Mutating a minibinder against a single-stranded DNA-binding protein

The target is a single-stranded DNA-binding protein from the Terrabacteria group.

Target sequence: MATINLIHMTVTGNAGQIEYRTNREGTTFASFSIAQNARVQNQQTGQWEDGATTWIRCTAAGPLAEHMRASGFTKGTRLVVTGTYQQRDYQDQNGAKRTTYELHAEDVAASVRYATATVTKTQTAQGFTGRSQIQTAMPAGNAWSQPAPQPQQTTQPTYTDGFAPANPQQPTI

Starting binder: SDFFTEEEYDIQMESMDKADTEMEEVEAAFRRANGGDSSPEVFAALFDAQSDVFSARLSEAWDRMDALDAAS

Co-folded model of the target and the binder:
């Protein structure tokens, strides 16, 4: 249905260039597209090949968009985006009615399928922890990452548990 | 859904409609130039080209929206 939009959707793929805008009211928006590639099997060779790419338009707003900008997501970052998929109608410059679709992001995550991530907990108005801290992964968990000496909060990929951050420096020092 | 005003959405949708058309044209030209080549290098080049089209058109839309904002 219209604004309630019954389609909740998750897409994963490589983000194109992410464009940020802050309007006069101070609200930040992030707008980007996610490229999803079909893989097809070549019937002659048995090899898997890239097929068509589907681009899904996404928009994030407010603190989510600000956190995306601060996280440094760039073109080529593999993102997981979940939210509501909405239809919009408009009239083009020739007067023809057109329909477009957009995913309004409720959450955006960096995919760690082919990369590592370092997570820092943001400081909200009431989330200040006192001393000068670079927040660790949030939620940090040591079940899948080893915090070695834990002098700094240098972890990834420890998001789900809220435990101490992993220390990726353990094998080096 | 109210990230933007109706006028702002119209500006964005106009630009995105052009971007969609141009991305299809880029893909078609890319496939003609590369045949059935599906190497990672070919895919990355197509991805970059299509991403650039989207970004340019979105940036133009946002410039128009900023101009609208300044005029109000």
């Amino acid at each position: 249905m219209a604004t309630i939009n019954l389609i909740h959707m998750t897409v994963t793929g490589n983000a194109g260039q992410i464009e940020y805008r802050t309007n006069r009211e101070g609200t930040t928006f992030a707008s980007f597209s996610i490229a999803q590639n079909a893989r097809v099997q070549n019937q002659q060779t048995g090899q898997w090949e890239d097929g068509a790419t589907t681009w899904i338009r996404c928009t994030a707003a407010g603190p989510l968009a600000e956190h995306m900008r601060a996280s440094g997501f760039t073109k080529g970052t593999r993102l997981v985006v979940t939210g509501t998929y909405q239809q919009r109608d408009y009239q083009d410059q020739n007067g023809a009615k057109r329909t477009t679709y957009e995913l309004h992001a409720e959450d955006v995550a960096a995919s760690v399928r082919y990369a590592t991530a370092t997570v820092t907990k943001t400081q909200t108005a009431q989330g200040f922890t006192g001393r000068s801290q670079i927040q660790t992964a949030m939620p940090a968990g040591n079940a899948w990452s080893q915090p070695a000496p834990q002098p700094q909060q240098t972890t990834q990929p420890t998001y789900t548990d809220g435990f101490a951050p992993a220390n990726p420096q353990q094998p080096t020092i | 859904s109210d990230f933007f005003t109706e006028e702002e959405y119209d500006i964005q949708m106009e630009s995105m409609d052009k971007a969609d058309t141009e991305m299809e044209e880029v893909e078609a030209a890319f496939r003609r130039a590369n045949g059935g080549d599906s190497s990672p290098e070919v895919f990355a080049a197509l991805f970059d080209a299509q991403s650039d089209v989207f970004s340019a058109r979105l940036s133009e839309a946002w410039d128009r929206m900023d101009a609208l904002d300044a005029a109000s």

All the structures and binding outcomes that follow are computed predictions; none has been measured.

Trial 1. We begin with Q50M+F54L in the binder's second helix. Q50 hydrogen-bonds to target W55 and rests against it, while F54 lies on target F32, S33 and R57. The pair comes out about level in the prediction, so the starting design remains the running best. Both new side chains touch W55, and that nonpolar contact may offset what is lost.

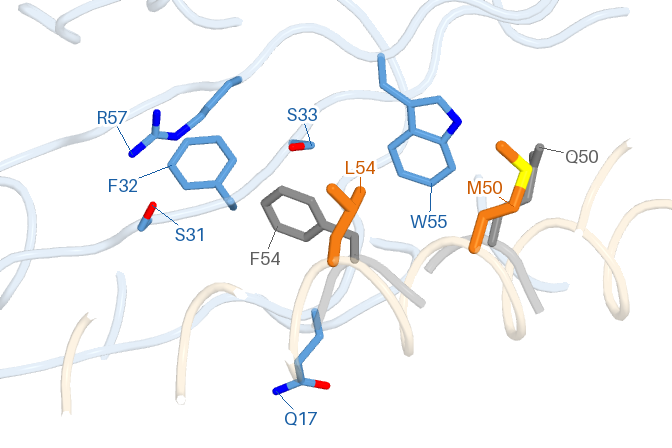
Q50M+F54L near target F32, S33, W55 and R57, with old side chains gray, new ones orange and target residues blue. These views use one predicted model apiece and draw its polar contacts as dashes; some don't hold up in repeat predictions, and the text doesn't count them.

Trial 2. R31L replaces a first-helix arginine that has no lasting contact with the target. The modelled interface holds steady, and the running best stays. Leucine makes no regular contact either. Binder M16 and D20 lose their polar bonds to target R57, at no apparent cost.

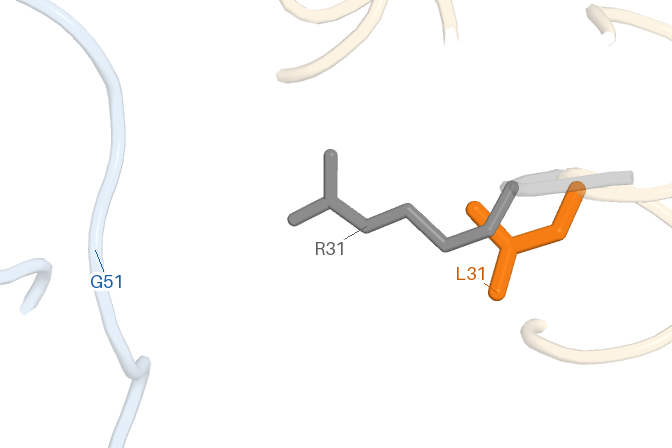
R31L, shown with target G51.

Trial 3. M16W+D48Q changes both helices. M16 leans on target R57 and hydrogen-bonds to it through the backbone; D48 forms a salt bridge with target K75. This variant comes out behind in the prediction. It cannot be placed reliably on the target, so crowding by tryptophan and loss of charge are only possible explanations.

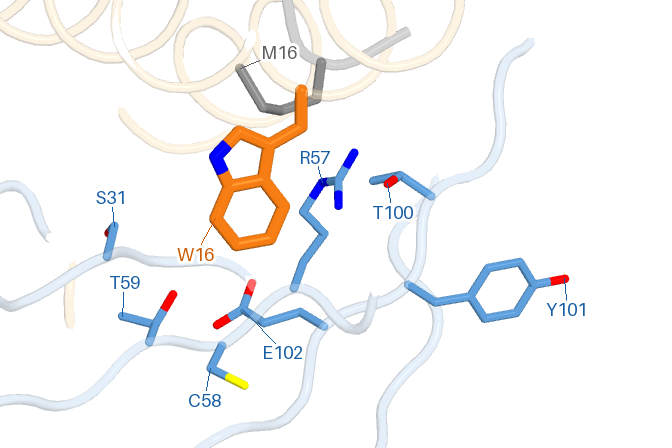
M16W beside target R57, T100 and E102.

Trial 4. Now D48Q is tried alone, at the aspartate paired with target K75. The modelled interface deteriorates. Glutamine still hydrogen-bonds to the lysine, which suggests that a neutral partner cannot stand in for the negative charge.

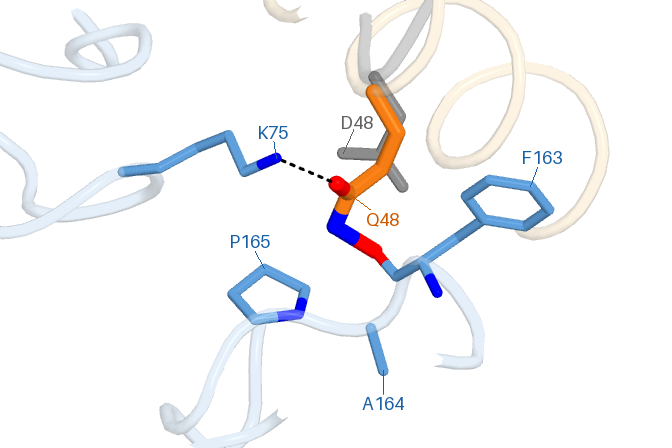
D48Q next to target K75.

Trial 5. F47M changes a second-helix ring that sits among target N14, A15, A35, W55, K75 and G76. The prediction is essentially unchanged, and the running best keeps F47. Methionine touches target T53 and W55 instead, so a flexible hydrophobic side chain seems adequate here despite its narrower footprint.

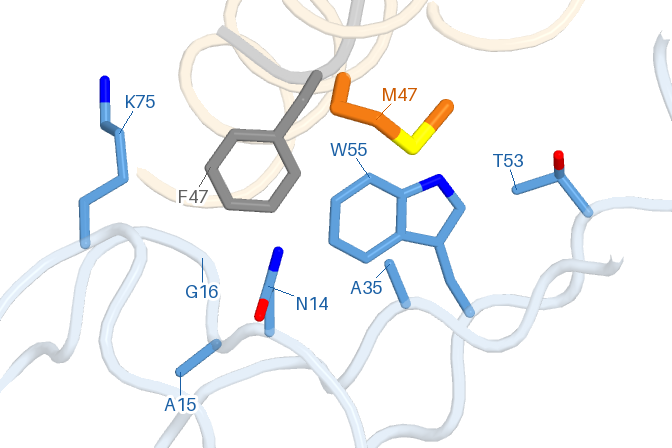
F47M among target N14, A35, T53 and W55.

Trial 6. With S51F, we replace a second-helix serine that hydrogen-bonds to the backbone of target Q17. The design falls behind in the prediction, and its position on the target becomes uncertain. Phenylalanine cannot make that bond and is probably too large so close to the target's main chain.

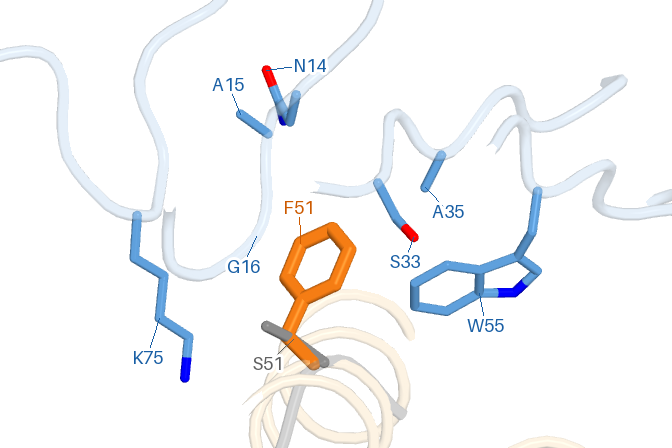
S51F near target A15, G16 and K75.

Trial 7. Next is Y9W+D48P. In the first helix, Y9 rests against target R88; in the second, D48 pairs with target K75. The modelled interface deteriorates sharply, leaving no dependable arrangement to inspect. Proline removes the charge and may distort the helix, though the tryptophan could also contribute.

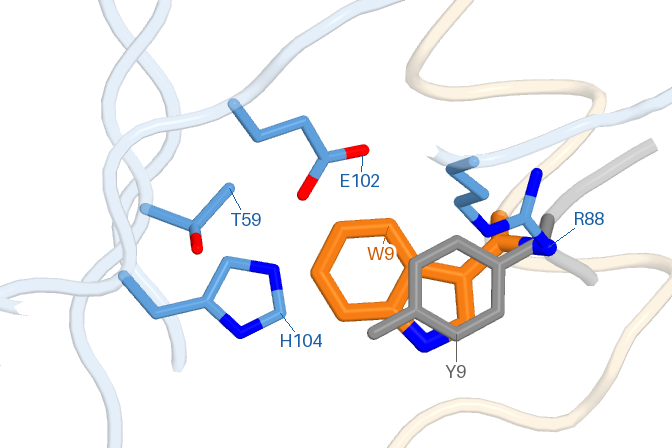
Y9W with target R88, E102 and H104.

Trial 8. D20G+S55D alters two polar contacts: the first helix's salt bridge from D20 to target R57, and the second helix's hydrogen bond from S55 to target E19. S55 also touches target Q17. The pair comes out behind in the prediction, with no clear binding mode. Glycine may loosen the helix as well as remove the bridge, and aspartate may repel E19.

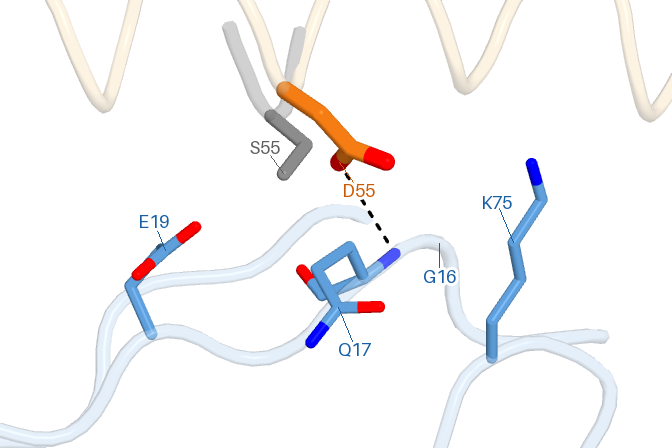
S55D beside target Q17 and E19.

Trial 9. Y9T+M13Y changes positions one turn apart on the first helix. Y9 contacts target R88, and M13 lies against target Y90 and T100. The modelled interface improves greatly, and this becomes the running best. T9 makes no persistent contact, while Y13 keeps the methionine's partners, adds target R88 and E102, and hydrogen-bonds to E102. Binder F3 also moves from target T59 and H104 toward N23, T27 and T28. Plausibly, shrinking position 9 lets the new ring settle beside R88, but this trial cannot divide the credit.

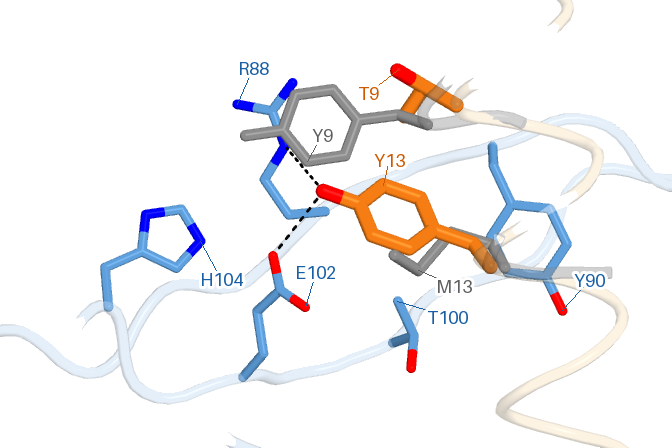
Y9T+M13Y with target R88, Y90, T100 and E102.

Trial 10. On that background comes E14D+Q50M. First-helix E14 touches target Y90, D92 and Q93, hydrogen-bonding to the Q93 backbone despite the nearby negative charge of D92. Q50 bonds to target W55. The variant comes out far behind in the prediction. Both hydrogen bonds vanish and D14 remains near D92, although binder K18 gains a bond to Q93. Since Q50M is tolerated in trial 1, suspicion falls on the shorter acid, but neither mutation is tested alone.

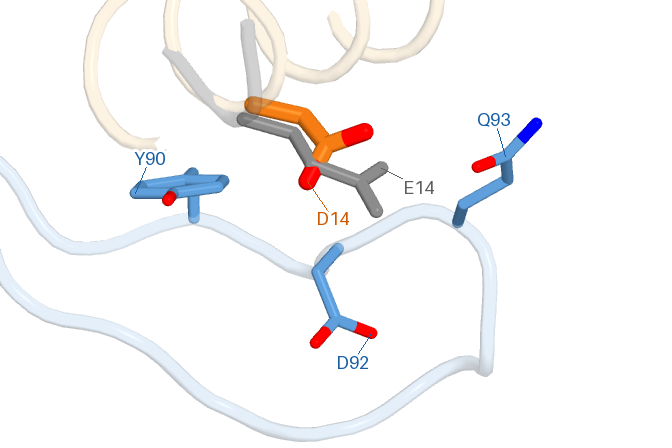
E14D near target Y90, D92 and Q93.

Trial 11. F3Y adds a hydroxyl to a ring in the binder's opening loop that contacts target N23, T27, T28 and F29. Here the modelled interface deteriorates. Y3 keeps T27 and F29 and makes a backbone hydrogen bond to N23, but leaves T28, while binder F54 loses target S33. The hydroxyl may nudge the ring out of a snugger fit.

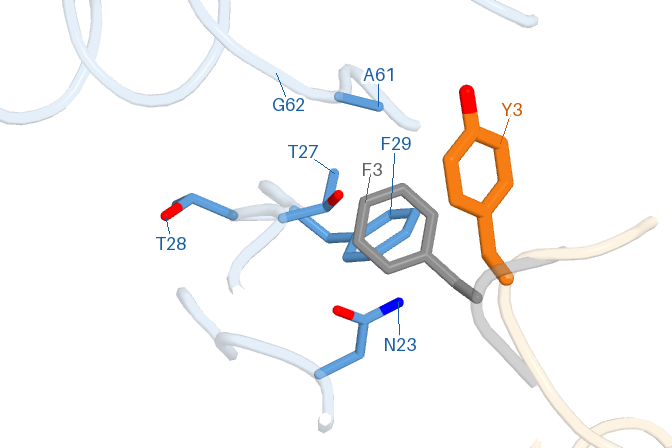
F3Y among target N23, T27, T28 and F29.

Trial 12. Consider D10L+S51W. First-helix D10 touches target Y90, while S51 bonds to the target's Q17 backbone and contacts its K75. In the prediction, this pair lands far behind, and no trustworthy placement emerges. Together with S51F, that suggests position 51 has little room for a ring, although D10L may share the blame.

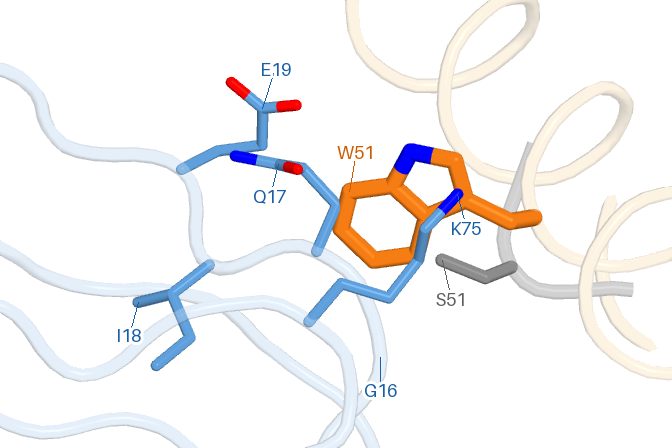
S51W, overlaid on the running best's pose, near target G16, Q17 and K75.

Trial 13. T9Y restores the original tyrosine where threonine has no stable target contact. The modelled interface deteriorates markedly. Y9 touches target R88 again, while binder F3 loses packing against target N23 and T28, and binder F4 leaves target R21. So threonine matters when Y13 is present, perhaps because two tyrosines compete for space around R88.

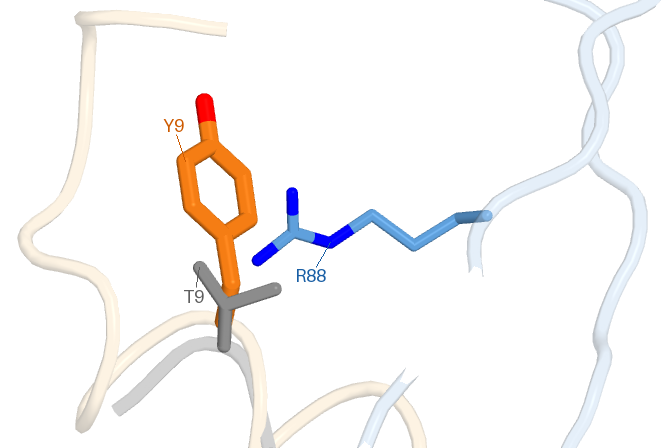
T9Y beside target R88.

Trial 14. Y13W+D17M changes first-helix neighbours. Y13 sits against target R88, Y90 and T100 and bonds to E102; D17 forms a salt bridge with target R57 and hydrogen bonds with Y90 and T100. The design comes out far behind in the prediction. Its docking is too uncertain to interpret, but neither replacement seems suited to this polar network, and either could be responsible.

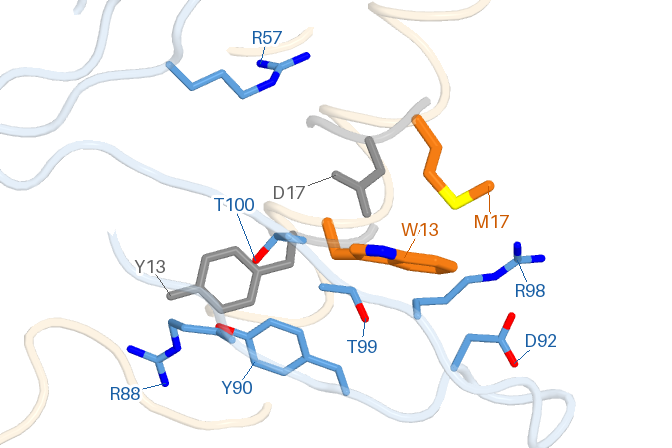
Y13W+D17M with target R57, R88, Y90 and T100.

Trial 15. F43R replaces a second-helix phenylalanine resting on target N37. The mutation comes out ahead in the prediction and joins the running best. R43 forms a salt bridge with target D50, while binder S55 loses its contact with target Q17. A complementary charge probably suits this polar patch better than a hydrophobic ring.

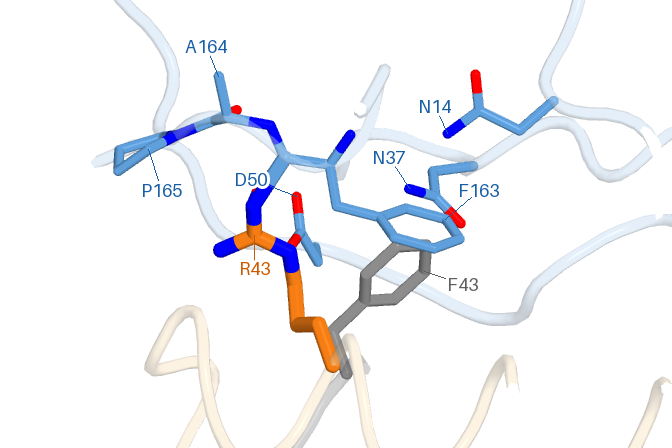
F43R near target N37 and D50.

Trial 16. M16E puts an acid where methionine lies against target R57 and bonds to it through the backbone. The modelled interface deteriorates severely. E16 forms a salt bridge with target R88 but sits close to negatively charged target E102. The binder shifts, its D10 leaving target Y90 and Q91 and its Y13 leaving target T100. Repulsion and lost packing likely outweigh the new bridge.

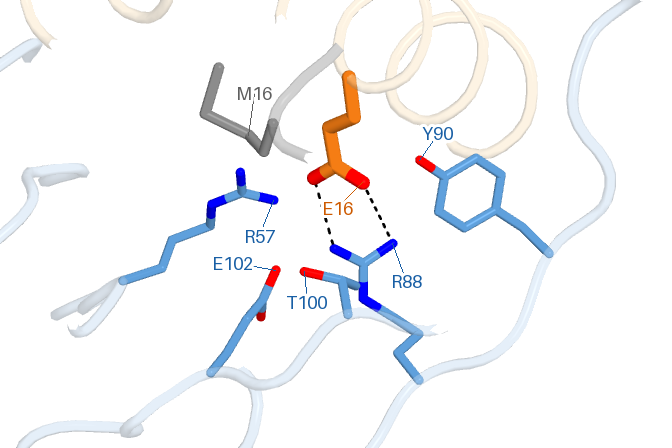
M16E among target R57, R88 and E102.

The best design overall carries Y9T+M13Y+F43R. It comes out far ahead of the start in the prediction, with a confidently modelled interface.

Final binder: SDFFTEEETDIQYESMDKADTEMEEVEAAFRRANGGDSSPEVRAALFDAQSDVFSARLSEAWDRMDALDAAS

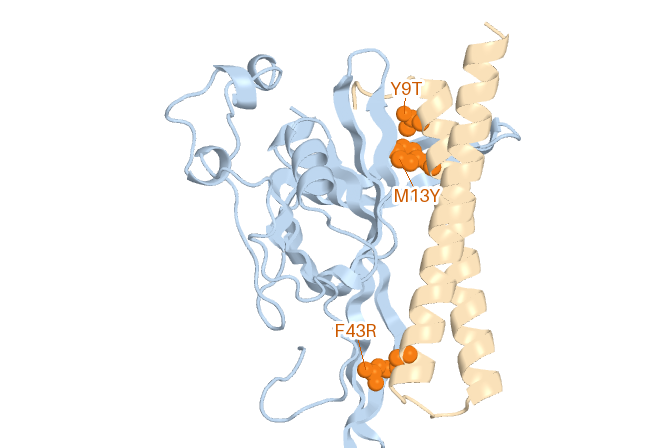
The final complex, with the target pale blue, the binder pale orange and the side chains from Y9T+M13Y+F43R as orange spheres.

So what does this target want from a binder? On the first helix, the predictions favor tyrosine at 13, against target R88, Y90, T100 and E102, together with a small residue, threonine, at 9. They favor keeping methionine at 16 against target R57. Binder D17 and D20 pair with that same arginine, and E14 reaches the target's Q93 backbone, though the case for these acids rests on paired mutations.

On the second helix, the predictions favor complementary charges, with arginine at 43 for target D50 and aspartate at 48 for target K75, plus a small hydrogen-bonding serine at 51. Binder positions 47, 50 and 54 cover the surface around target W55 and tolerate the hydrophobic replacements tried. In the opening loop, phenylalanine is preferred to tyrosine at 3. Binder W62 lies across target E19, Y20, R21 and F29, but remains untested.

The predictions argue against large rings at 9 or 51, an acid at 16, and losing the charge at 48. They also caution against judging a mutation by one new contact, since even an added salt bridge can come with a poorer modelled fit overall.